# Fitting an antibody to a helix-and-loop surface of a histidine kinase

A surface that mixes hydrocarbon, charge and exposed backbone poses a chemical problem: a binder must cover the greasy patches while replacing the water it strips from the polar groups beside them. Here that surface belongs to a histidine kinase from Alphaproteobacteria, and the binder is an antibody Fv. Every structure and outcome below comes from computation, and none from experiment.

Target sequence: MRGTLIAGGMLAFAAAFGAALWYFQTVYWYRPVALDPAAGIGVPMEGTSDPAEAAALAVTLVRLSDGQPEVIPVEDFRATNAPTSPIKLRACFRVPFSLAHLTEAYRLYEGATPLKGPGWFDCFDYAQLTRDLEDGTALAFLAAPDVADGVDRVVAVYPDGRAYMWQQLRPGAFADGG

Starting design: VH: QVQLQESGPGLVKPSETLSLTCTVSGGSIKESFTFWGWIRQPPGKGLEWIGSILYSGIPFYNPSLKSRVTISVDTSKNQFSLKMNSMTAADTAVYYCARSSYEYDSSRNYYIPRGFDYWGQGTLVTVSS VL: QSALTQPPSVSGAPGQRVAISCTGSSANIGAGYYVHWYQQLPRTAPKLLIYGNDKRPSGVPDRFSGSQSGTSASLVITGLQPEDEADYFCQSYDRSLVAAVFGTGTKVTVL

The predicted pose of the binder on its target:
């Protein structure tokens, strides 16, 4: 009887601790990110411990001609980020450009590996996006390099104008001159 | 060394469909950041881009020709193809397949488009009844 | 009208300098798209000569140089050789046409 009560109490504590951990990792720290074409290219909320801090970013693509980020117009922008690491940004939107224009004007991104977003941010399906990038249904572009040390911002674009944005570690060859 | 070879009929009747195939050797058609293109040249005249297919299989077409052009890839045969409907005498030309890729630019420290760096020998297609 | 215009012909004696212009617009070269140049010897396929405005592929002699300014580009051949007698085409992208575009072509004659 006493062993049953102790085992039951330990199980209840583990469940409550797991639920609290889940809540903080998937809900509490995530905040919306607003679209602001005048914002800098830095990571929203990067380096802040204050989850209430307002966040905005401009959507950019890096031009082939000079390697500089260019703010692009987007529609239906929804985004979320958390300050817990530089790879938590997720966004869904539409771009008003053909893939033909994009591939001639902006840098393609090799080694795009979309990362899982919070489950409640359901416009961002990383598993489907990964398959579509692998089979060529969508193309990845460099949105902004080095938004944090060794972290790139990446935009995937579909032929119909759907687009998805995340941040990832730069795919790692031991490139000389890095 | 990447090599490209066009194959297909040299004579097509008016209103019929042209079908050409480009066979790629010395490299893979699925090579990353590579575009596979079709360009034509009427005798004694300049070059016209018909369309390209991206390494991932997405085709891009010249809008002036898009309504009658299809470009496709057969990765099992390492080939890409051009289909052009409703041929007329104005479509008489040498048809080239070509590869476009990226080259590292040390002054920019990233890869830039290189243009069409490998071309097939070309095949003359005559549209005549 | 062609999106990229070139003079129909230029000529020079061996050892001389010739320049070939490629005149575009704000929809192509003026929008920052790269210019590539091709050499086409008689009855052969075009060969890439210059890419990215001014870059030479391996194996292209350094007497060939390219440049871009404003809405135009230029190919310069210094020390003209008999084997340089060919047709030359520029190529870029035009965002209004949504297409890769080639210049009208220039025949270089070596006197």
């Amino acid at each position: 009887m006493r062993g049953t009560l102790i085992a039951g109490g330990m199980l209840a504590f583990a469940a409550a601790f797991g639920a609290a951990l889940w809540y903080f990792q998937t809900v509490y720290w995530y905040r919306p990110v607003a679209l602001d074409p005048a914002a800098g290219i830095g990571v929203p909320m990067e380096g802040t411990s204050d989850p209430a801090e307002a966040a905005a970013l401009a959507v950019t693509l890096v031009r082939l001609s000079d390697g500089q980020p260019e703010v692009i117009p987007v529609e239906d922008f929804r985004a979320t980020n958390a300050p817990t690491s530089p790879i938590k940004l997720r966004a869904c939107f539409r771009v008003p450009f053909s893939l033909a224009h994009l591939t001639e004007a902006y840098r393609l991104y090799e080694g795009a590996t979309p990362l899982k977003g919070p489950g409640w941010f359901d416009c961002f399906d990383y598993a489907q996006l990964t398959r579509d990038l692998e089979d060529g249904t969508a193309l990845a572009f460099l949105a902004a390099p080095d938004v944090a040390d060794g972290v790139d911002r990446v935009v995937a674009v579909y032929p119909d104008g759907r687009a998805y944005m995340w941040q990832q570690l730069r795919p790692g060859a031991f490139a000389d001159g890095g | 060394q990447v090599q490209l070879q066009e194959s297909g009929p040299g004579l097509v009747k008016p209103s019929e469909t042209l079908s050409l195939t480009c066979t790629v050797s010395g490299g893979s058609i699925k090579e990353s950041f590579t575009f596979w293109g079709w360009i034509r040249q009427p005798p004694g005249k300049g070059l016209e881009w018909i369309g390209s297919i991206l390494y991932s299989g997405i085709p891009f077409y010249n809008p002036s020709l898009k309504s009658r052009v299809t470009i496709s890839v057969d990765t099992s045969k390492n080939q890409f193809s051009l289909k052009m409907n409703s041929m007329t005498a104005a479509d008489t030309a040498v048809y080239y397949c070509a590869r476009s890729s990226y080259e590292y630019d040390s002054s920019r420290n990233y890869y830039i488009p290189r243009g069409f760096d490998y071309w097939g020998q070309g095949t003359l297609v005559t549209v005549s009844s | 009208q062609s999106a990229l215009t070139q003079p129909p012909s230029v000529s020079g004696a061996p050892g001389q300098r010739v320049a070939i212009s490629c005149t575009g617009s704000s929809a192509n070269i003026g929008a920052g798209y790269y210019v590539h140049w091709y050499q086409q010897l008689p009855r052969t396929a075009p060969k890439l000569l210059i890419y990215g405005n001014d870059k030479r592929p391996s194996g292209v002699p350094d007497r060939f140089s390219g440049s871009q300014s404003g809405t135009s580009a230029s190919l310069v051949i210094t020390g003209l050789q008999p084997e340089d007698e060919a047709d030359y085409f520029c190529q870029s992208y035009d965002r209004s046409l949504v297409a890769a575009v080639f210049g009208t072509g220039t025949k270089v004659t070596v006197l």

Numbering runs sequentially along each chain rather than by an antibody convention. Binder residues are marked heavy-chain or light-chain, and all others are the target's. The site centers on a helical stretch that includes Leu99, His101, Thr103 and Glu104, flanked by loops carrying Leu64, Leu108 and Gly136.

## 1. Light-chain V98D

With the starting design as the baseline, light-chain V98D raises predicted affinity by a large margin. The valine in CDR-L3 only grazes target Ser98, whereas aspartate hydrogen-bonds to it, and light-chain Tyr33 gains packing against His101. A carboxylate can accept a hydrogen bond from a serine and valine cannot, which probably explains the gain. This mutant becomes the running best.

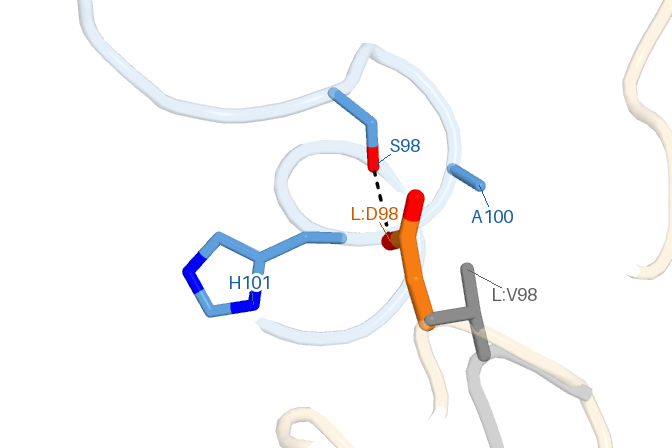
Light-chain V98D beside target Ser98, Ala100 and His101, with the old side chain gray, the new one orange and target residues blue. Each close-up shows one of several predicted models, with close polar atoms joined by dashes; the text counts only contacts that most of the models share.

## 2. Heavy-chain I112T

If heavy-chain I112T goes ahead, the running best is expected to remain the better binder. The isoleucine in CDR-H3 brushes target Leu64, and threonine makes no lasting contact. Nearby, heavy-chain Tyr110 loses its packing on Leu64 and its hydrogen bonds to the backbone of Leu64 and Gly67. Isoleucine may help position this version of the loop, and it stays.

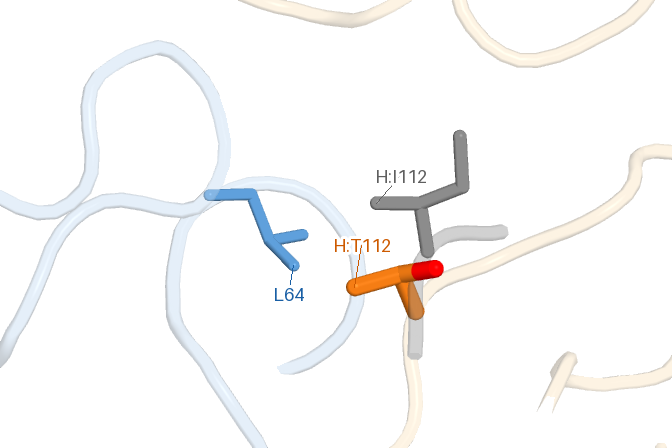
Heavy-chain I112T beside target Leu64.

## 3. Light-chain G32R

Under light-chain G32R, the computed affinity moves upward. Glycine in CDR-L1 hardly reaches target Ser65, while arginine packs against it. No salt bridge appears, so the benefit seems to come from reach and added contact surface. The swap joins light-chain Asp98 in the running best.

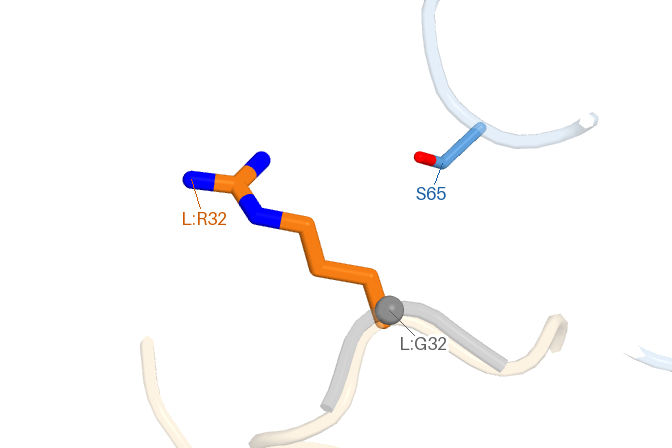
Light-chain G32R beside target Ser65.

## 4. Heavy-chain I112T

The heavy-chain I112T mutant, now built with light-chain Arg32 present, shows poorer predicted binding. The faint contact with target Leu64 disappears again, and heavy-chain Tyr110 again loses its hydrogen bond to the Gly67 backbone. The repeat supports an indirect effect through the loop. The running best is unchanged.

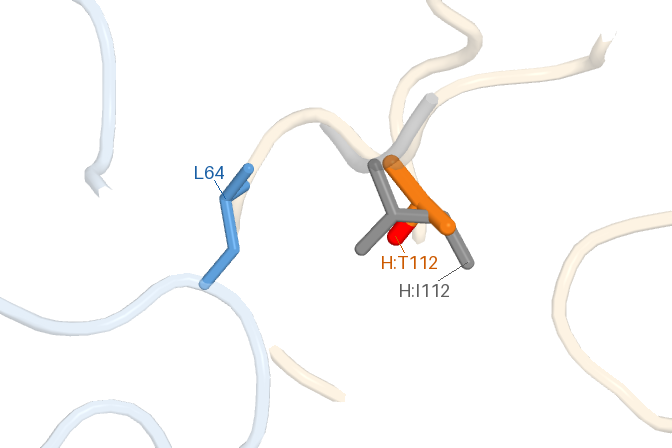
Heavy-chain I112T with target Leu64.

## 5. Light-chain Y33M

Swapped into the running best, light-chain Y33M does not appreciably alter predicted binding. Methionine keeps the tyrosine's packing on target Glu104 and Ala105 but gives up both packing and a hydrogen bond at His101. Two new contacts may compensate: heavy-chain Arg108 hydrogen-bonds to the Ser65 backbone, and light-chain Arg32 forms a salt bridge with Asp66. The swap is not adopted.

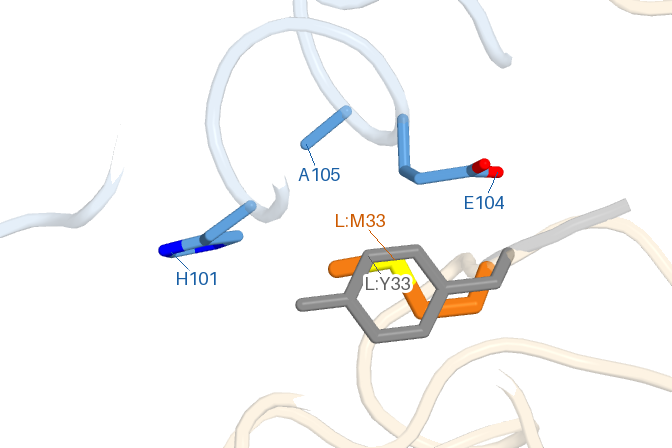
Light-chain Y33M beside target His101, Glu104 and Ala105.

## 6. Heavy-chain Y110H and Y111D, light-chain Y34R and Y93E

With heavy-chain Y110H and Y111D plus light-chain Y34R and Y93E, predicted binding weakens sharply. The mutant cannot be placed reliably on the target, so only the old contacts can be read. Heavy-chain Tyr110 and light-chain Tyr34 both pack on Leu64 and hydrogen-bond to its backbone, while heavy-chain Tyr111 skims it. Light-chain Tyr93 covers Ala100, His101 and Glu104.

Losing so much aromatic surface, and putting a glutamate near Glu104, are plausible costs, but no single swap can be blamed. All four are dropped.

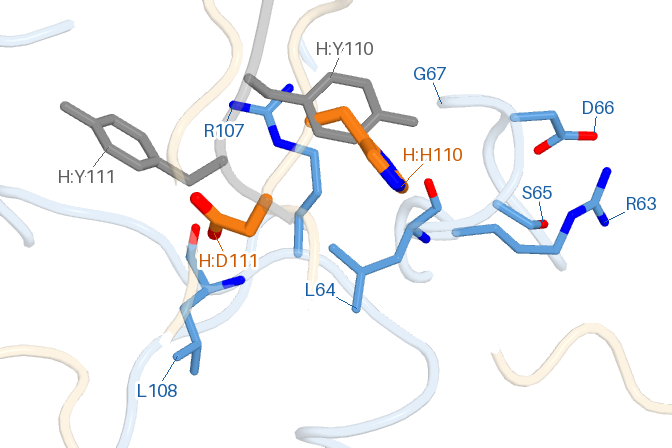
Heavy-chain Y110H and Y111D laid onto the earlier design's pose, near target Arg63 to Gly67, Arg107 and Leu108.

## 7. Heavy-chain Y102Q

With the running best as the baseline, heavy-chain Y102Q keeps predicted affinity about level. The tyrosine in CDR-H3 packs on target Leu108 and hydrogen-bonds to the Thr103 backbone. Glutamine keeps both contacts and adds packing on Leu64. Its amide, both donor and acceptor, also bonds to the backbone of Tyr106 and Leu108.

Elsewhere, CDR-H1 gains contacts with Tyr109 and Glu110, while CDR-H2 loses some with Gly136 and Thr137. These shifts may cancel, and the running best keeps its tyrosine.

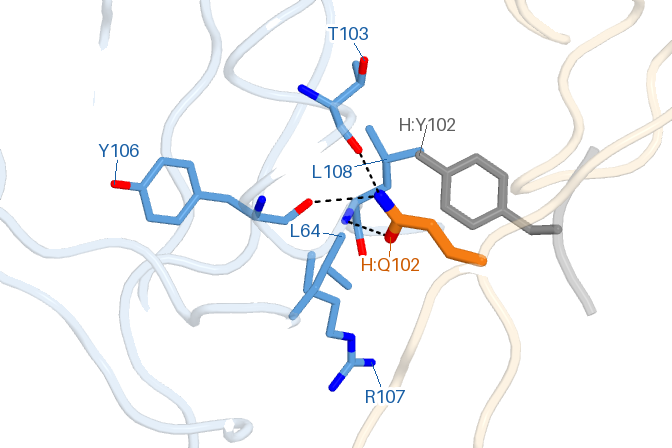
Heavy-chain Y102Q among target Leu64, Thr103, Tyr106, Arg107 and Leu108.

## 8. Heavy-chain F33D and F35H, light-chain R95Q and D98T

If heavy-chain F33D and F35H go ahead with light-chain R95Q and D98T, the running best is predicted to be by far the better binder. No trustworthy pose emerges. The mutant removes the rings that cover target Leu108, Glu110 and Thr103, the aspartate that bonds to Ser98, and an arginine in light touch with His101. Aspartate near Glu110 could also be repelled, though the effects cannot be separated. Nothing carries forward.

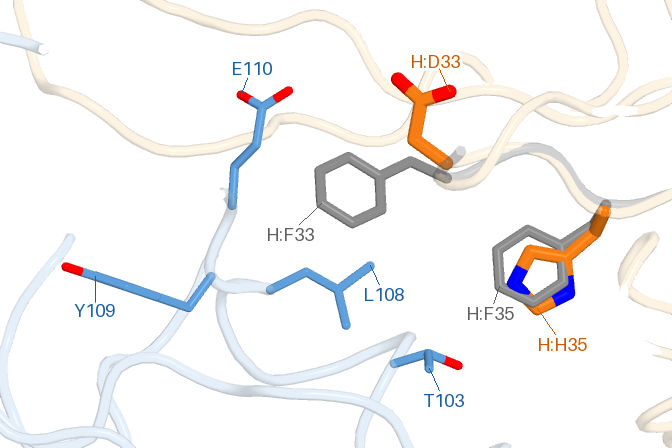
Heavy-chain F33D and F35H laid onto the earlier design's pose, near target Thr103, Leu108, Tyr109 and Glu110.

## 9. Heavy-chain Y102Q, I112T and P113L, light-chain Y33M

Under heavy-chain Y102Q, I112T and P113L together with light-chain Y33M, modelled affinity moves upward. Heavy-chain Gln102 again makes its three backbone hydrogen bonds and packs on target Leu64 and Leu108. Heavy-chain Leu113 packs on Glu104, where the proline lay against Leu64, and heavy-chain Thr112 just reaches Leu64. Light-chain Met33 packs only on His101. In CDR-H2, heavy-chain Ile58 shifts from Thr137 and Pro159 toward Gly136 and Leu139.

Tried alone, two of these swaps are neutral and I112T is harmful. Removing the proline may let CDR-H3 settle differently, but P113L is never tested alone, so the credit belongs to the combination. All four enter the running best.

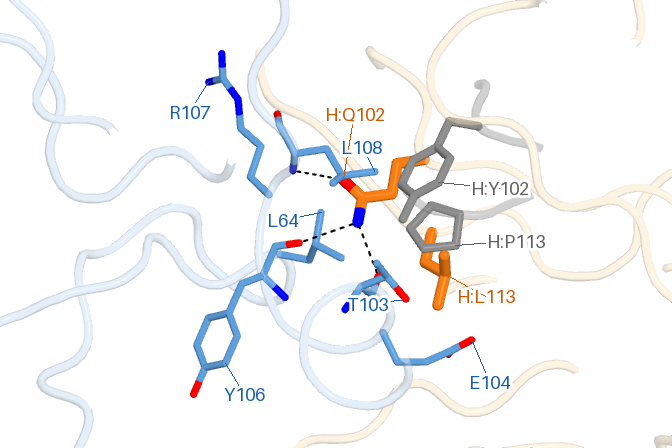
Heavy-chain Y102Q and P113L among target Leu64, Thr103, Glu104 and Tyr106 to Leu108.

## 10. Heavy-chain F33R

The heavy-chain F33R mutant shows essentially unchanged predicted binding. Arginine keeps the phenylalanine's packing on target Leu108 and Glu110, loses Tyr109, and adds a salt bridge to Glu110. Charged groups pay to shed water, which may offset the new pairing. Phenylalanine stays.

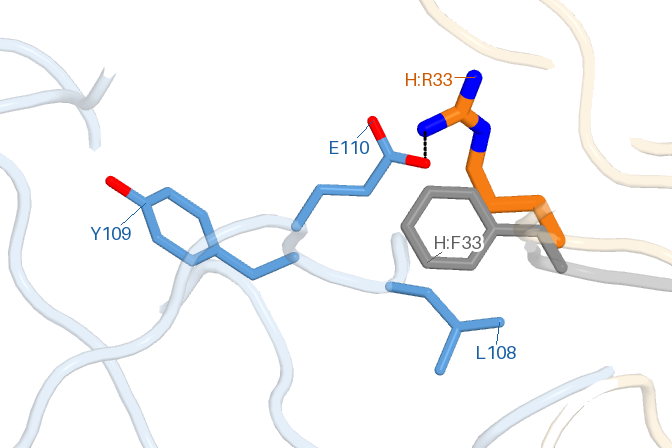
Heavy-chain F33R beside target Leu108, Tyr109 and Glu110.

## 11. Heavy-chain I58Q, Q102I and Y111E, light-chain Y93H

Swapped into the running best, heavy-chain I58Q, Q102I and Y111E with light-chain Y93H severely impair predicted binding. Heavy-chain Ile102 has no amide, so it loses all three backbone hydrogen bonds and only skims target Leu108. Heavy-chain Gln58 leaves Gly136, Ala138 and Leu139 for Leu99 and Pro159. Light-chain His93 keeps the tyrosine's packing but loses its bond to the His101 backbone.

Heavy-chain Glu111 gains a salt bridge with Arg107, which does not rescue the mutant. The lost hydrogen bonds are likely contributors, although none is isolated. The set is discarded.

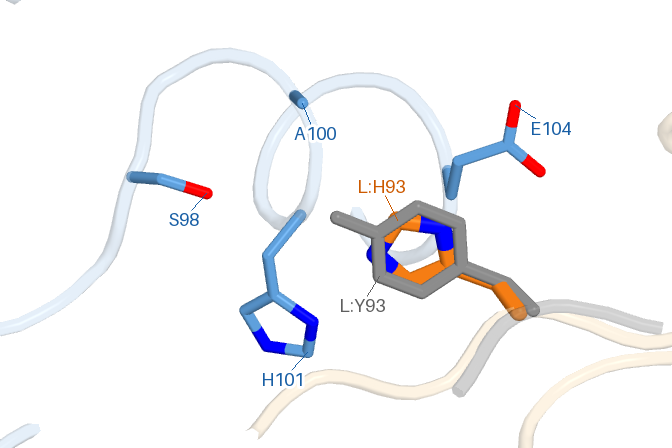
Light-chain Y93H beside target Ser98, Ala100, His101 and Glu104.

## 12. Light-chain M33N

With light-chain M33N, predicted binding holds roughly steady. Methionine packs on target His101, while the shorter asparagine has no persistent contact. Together with the neutral Y33M swap, this suggests that the position contributes little. Methionine remains.

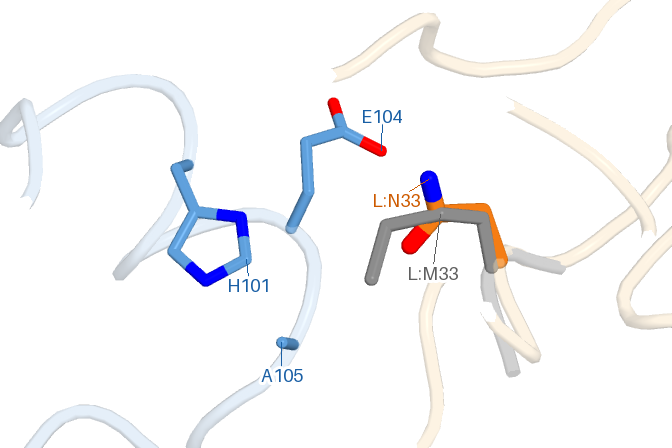
Light-chain M33N near target His101, Glu104 and Ala105.

## 13. Heavy-chain Q102Y

With the running best as the baseline, heavy-chain Q102Y lowers predicted affinity. Tyrosine still packs on target Leu64 and Leu108 and bonds to the Thr103 backbone, but the bonds to Tyr106 and Leu108 vanish. A new hydrogen bond from heavy-chain Tyr111 to Glu110 does not make up for this. Glutamine therefore appears to matter in the altered loop, although it makes no difference in the earlier one. It is retained.

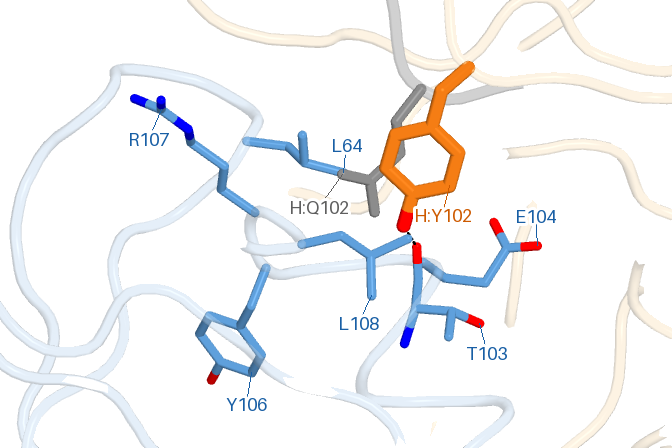
Heavy-chain Q102Y among target Leu64, Thr103, Glu104 and Tyr106 to Leu108.

## 14. Heavy-chain T34S and Q102Y, light-chain R32G and Y34D

If heavy-chain T34S and Q102Y go ahead with light-chain R32G and Y34D, the running best is expected to stay the better binder. Heavy-chain position 34 has no stable target contact either way, and heavy-chain Tyr102 forfeits the same two hydrogen bonds. Light-chain Gly32 removes packing on target Arg63, along with a close approach of like charges. Light-chain Asp34 loses the tyrosine's hold on Leu64 and only grazes Ser65. Since Q102Y is costly alone, the share of the other swaps is unclear. None is kept.

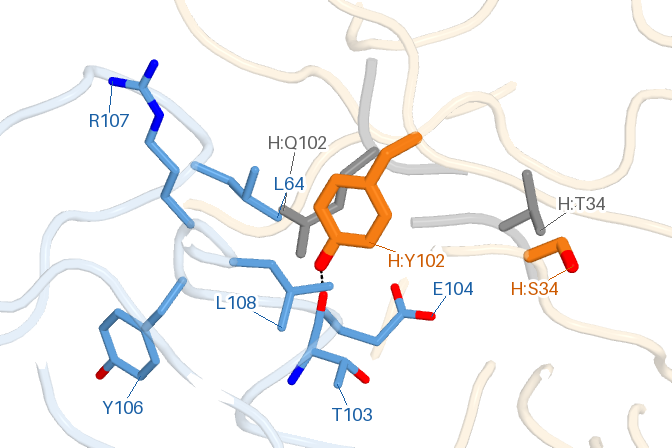
Heavy-chain Q102Y and T34S, shown with target Leu64, Thr103, Glu104 and Tyr106 to Leu108.

## What this target wants from a binder

The overall best is mutant 9, with heavy-chain Y102Q, I112T and P113L and light-chain G32R, Y33M and V98D. It is predicted to bind far better than the start, with a confidently modelled interface.

Final design: VH: QVQLQESGPGLVKPSETLSLTCTVSGGSIKESFTFWGWIRQPPGKGLEWIGSILYSGIPFYNPSLKSRVTISVDTSKNQFSLKMNSMTAADTAVYYCARSSQEYDSSRNYYTLRGFDYWGQGTLVTVSS VL: QSALTQPPSVSGAPGQRVAISCTGSSANIGARMYVHWYQQLPRTAPKLLIYGNDKRPSGVPDRFSGSQSGTSASLVITGLQPEDEADYFCQSYDRSLDAAVFGTGTKVTVL

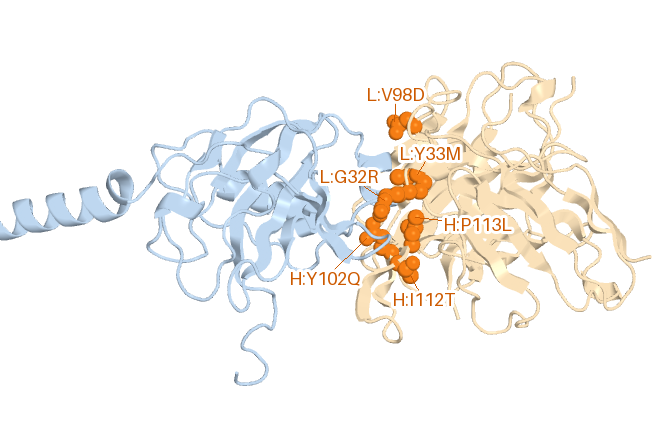
The whole final complex, with the target pale blue, the binder pale orange and side chains that differ from the start as orange spheres.

The predictions favor well-placed hydrogen bonds within broad packing. The clearest preferences are aspartate at light-chain 98 for target Ser98, a long side chain such as arginine at light-chain 32 for the Arg63 to Ser65 stretch, and glutamine at heavy-chain 102 for the backbone of Thr103, Tyr106 and Leu108. That glutamine is favored in the design that also carries heavy-chain Thr112 and Leu113.

Light-chain Tyr34 on Leu64 and light-chain Tyr93 on the helix supply both packing and backbone hydrogen bonds. Heavy-chain Phe35 and Phe60 cover the helix too, while heavy-chain Leu54 and Ile58 meet Leu139. These look worth keeping, though none is tested alone. Heavy-chain 33 accepts phenylalanine or arginine, and light-chain 33 is permissive.

The predictions argue against heavy-chain I112T on its own, against replacing several aromatic contacts at once with charged or polar groups, and against counting on a new salt bridge to improve binding.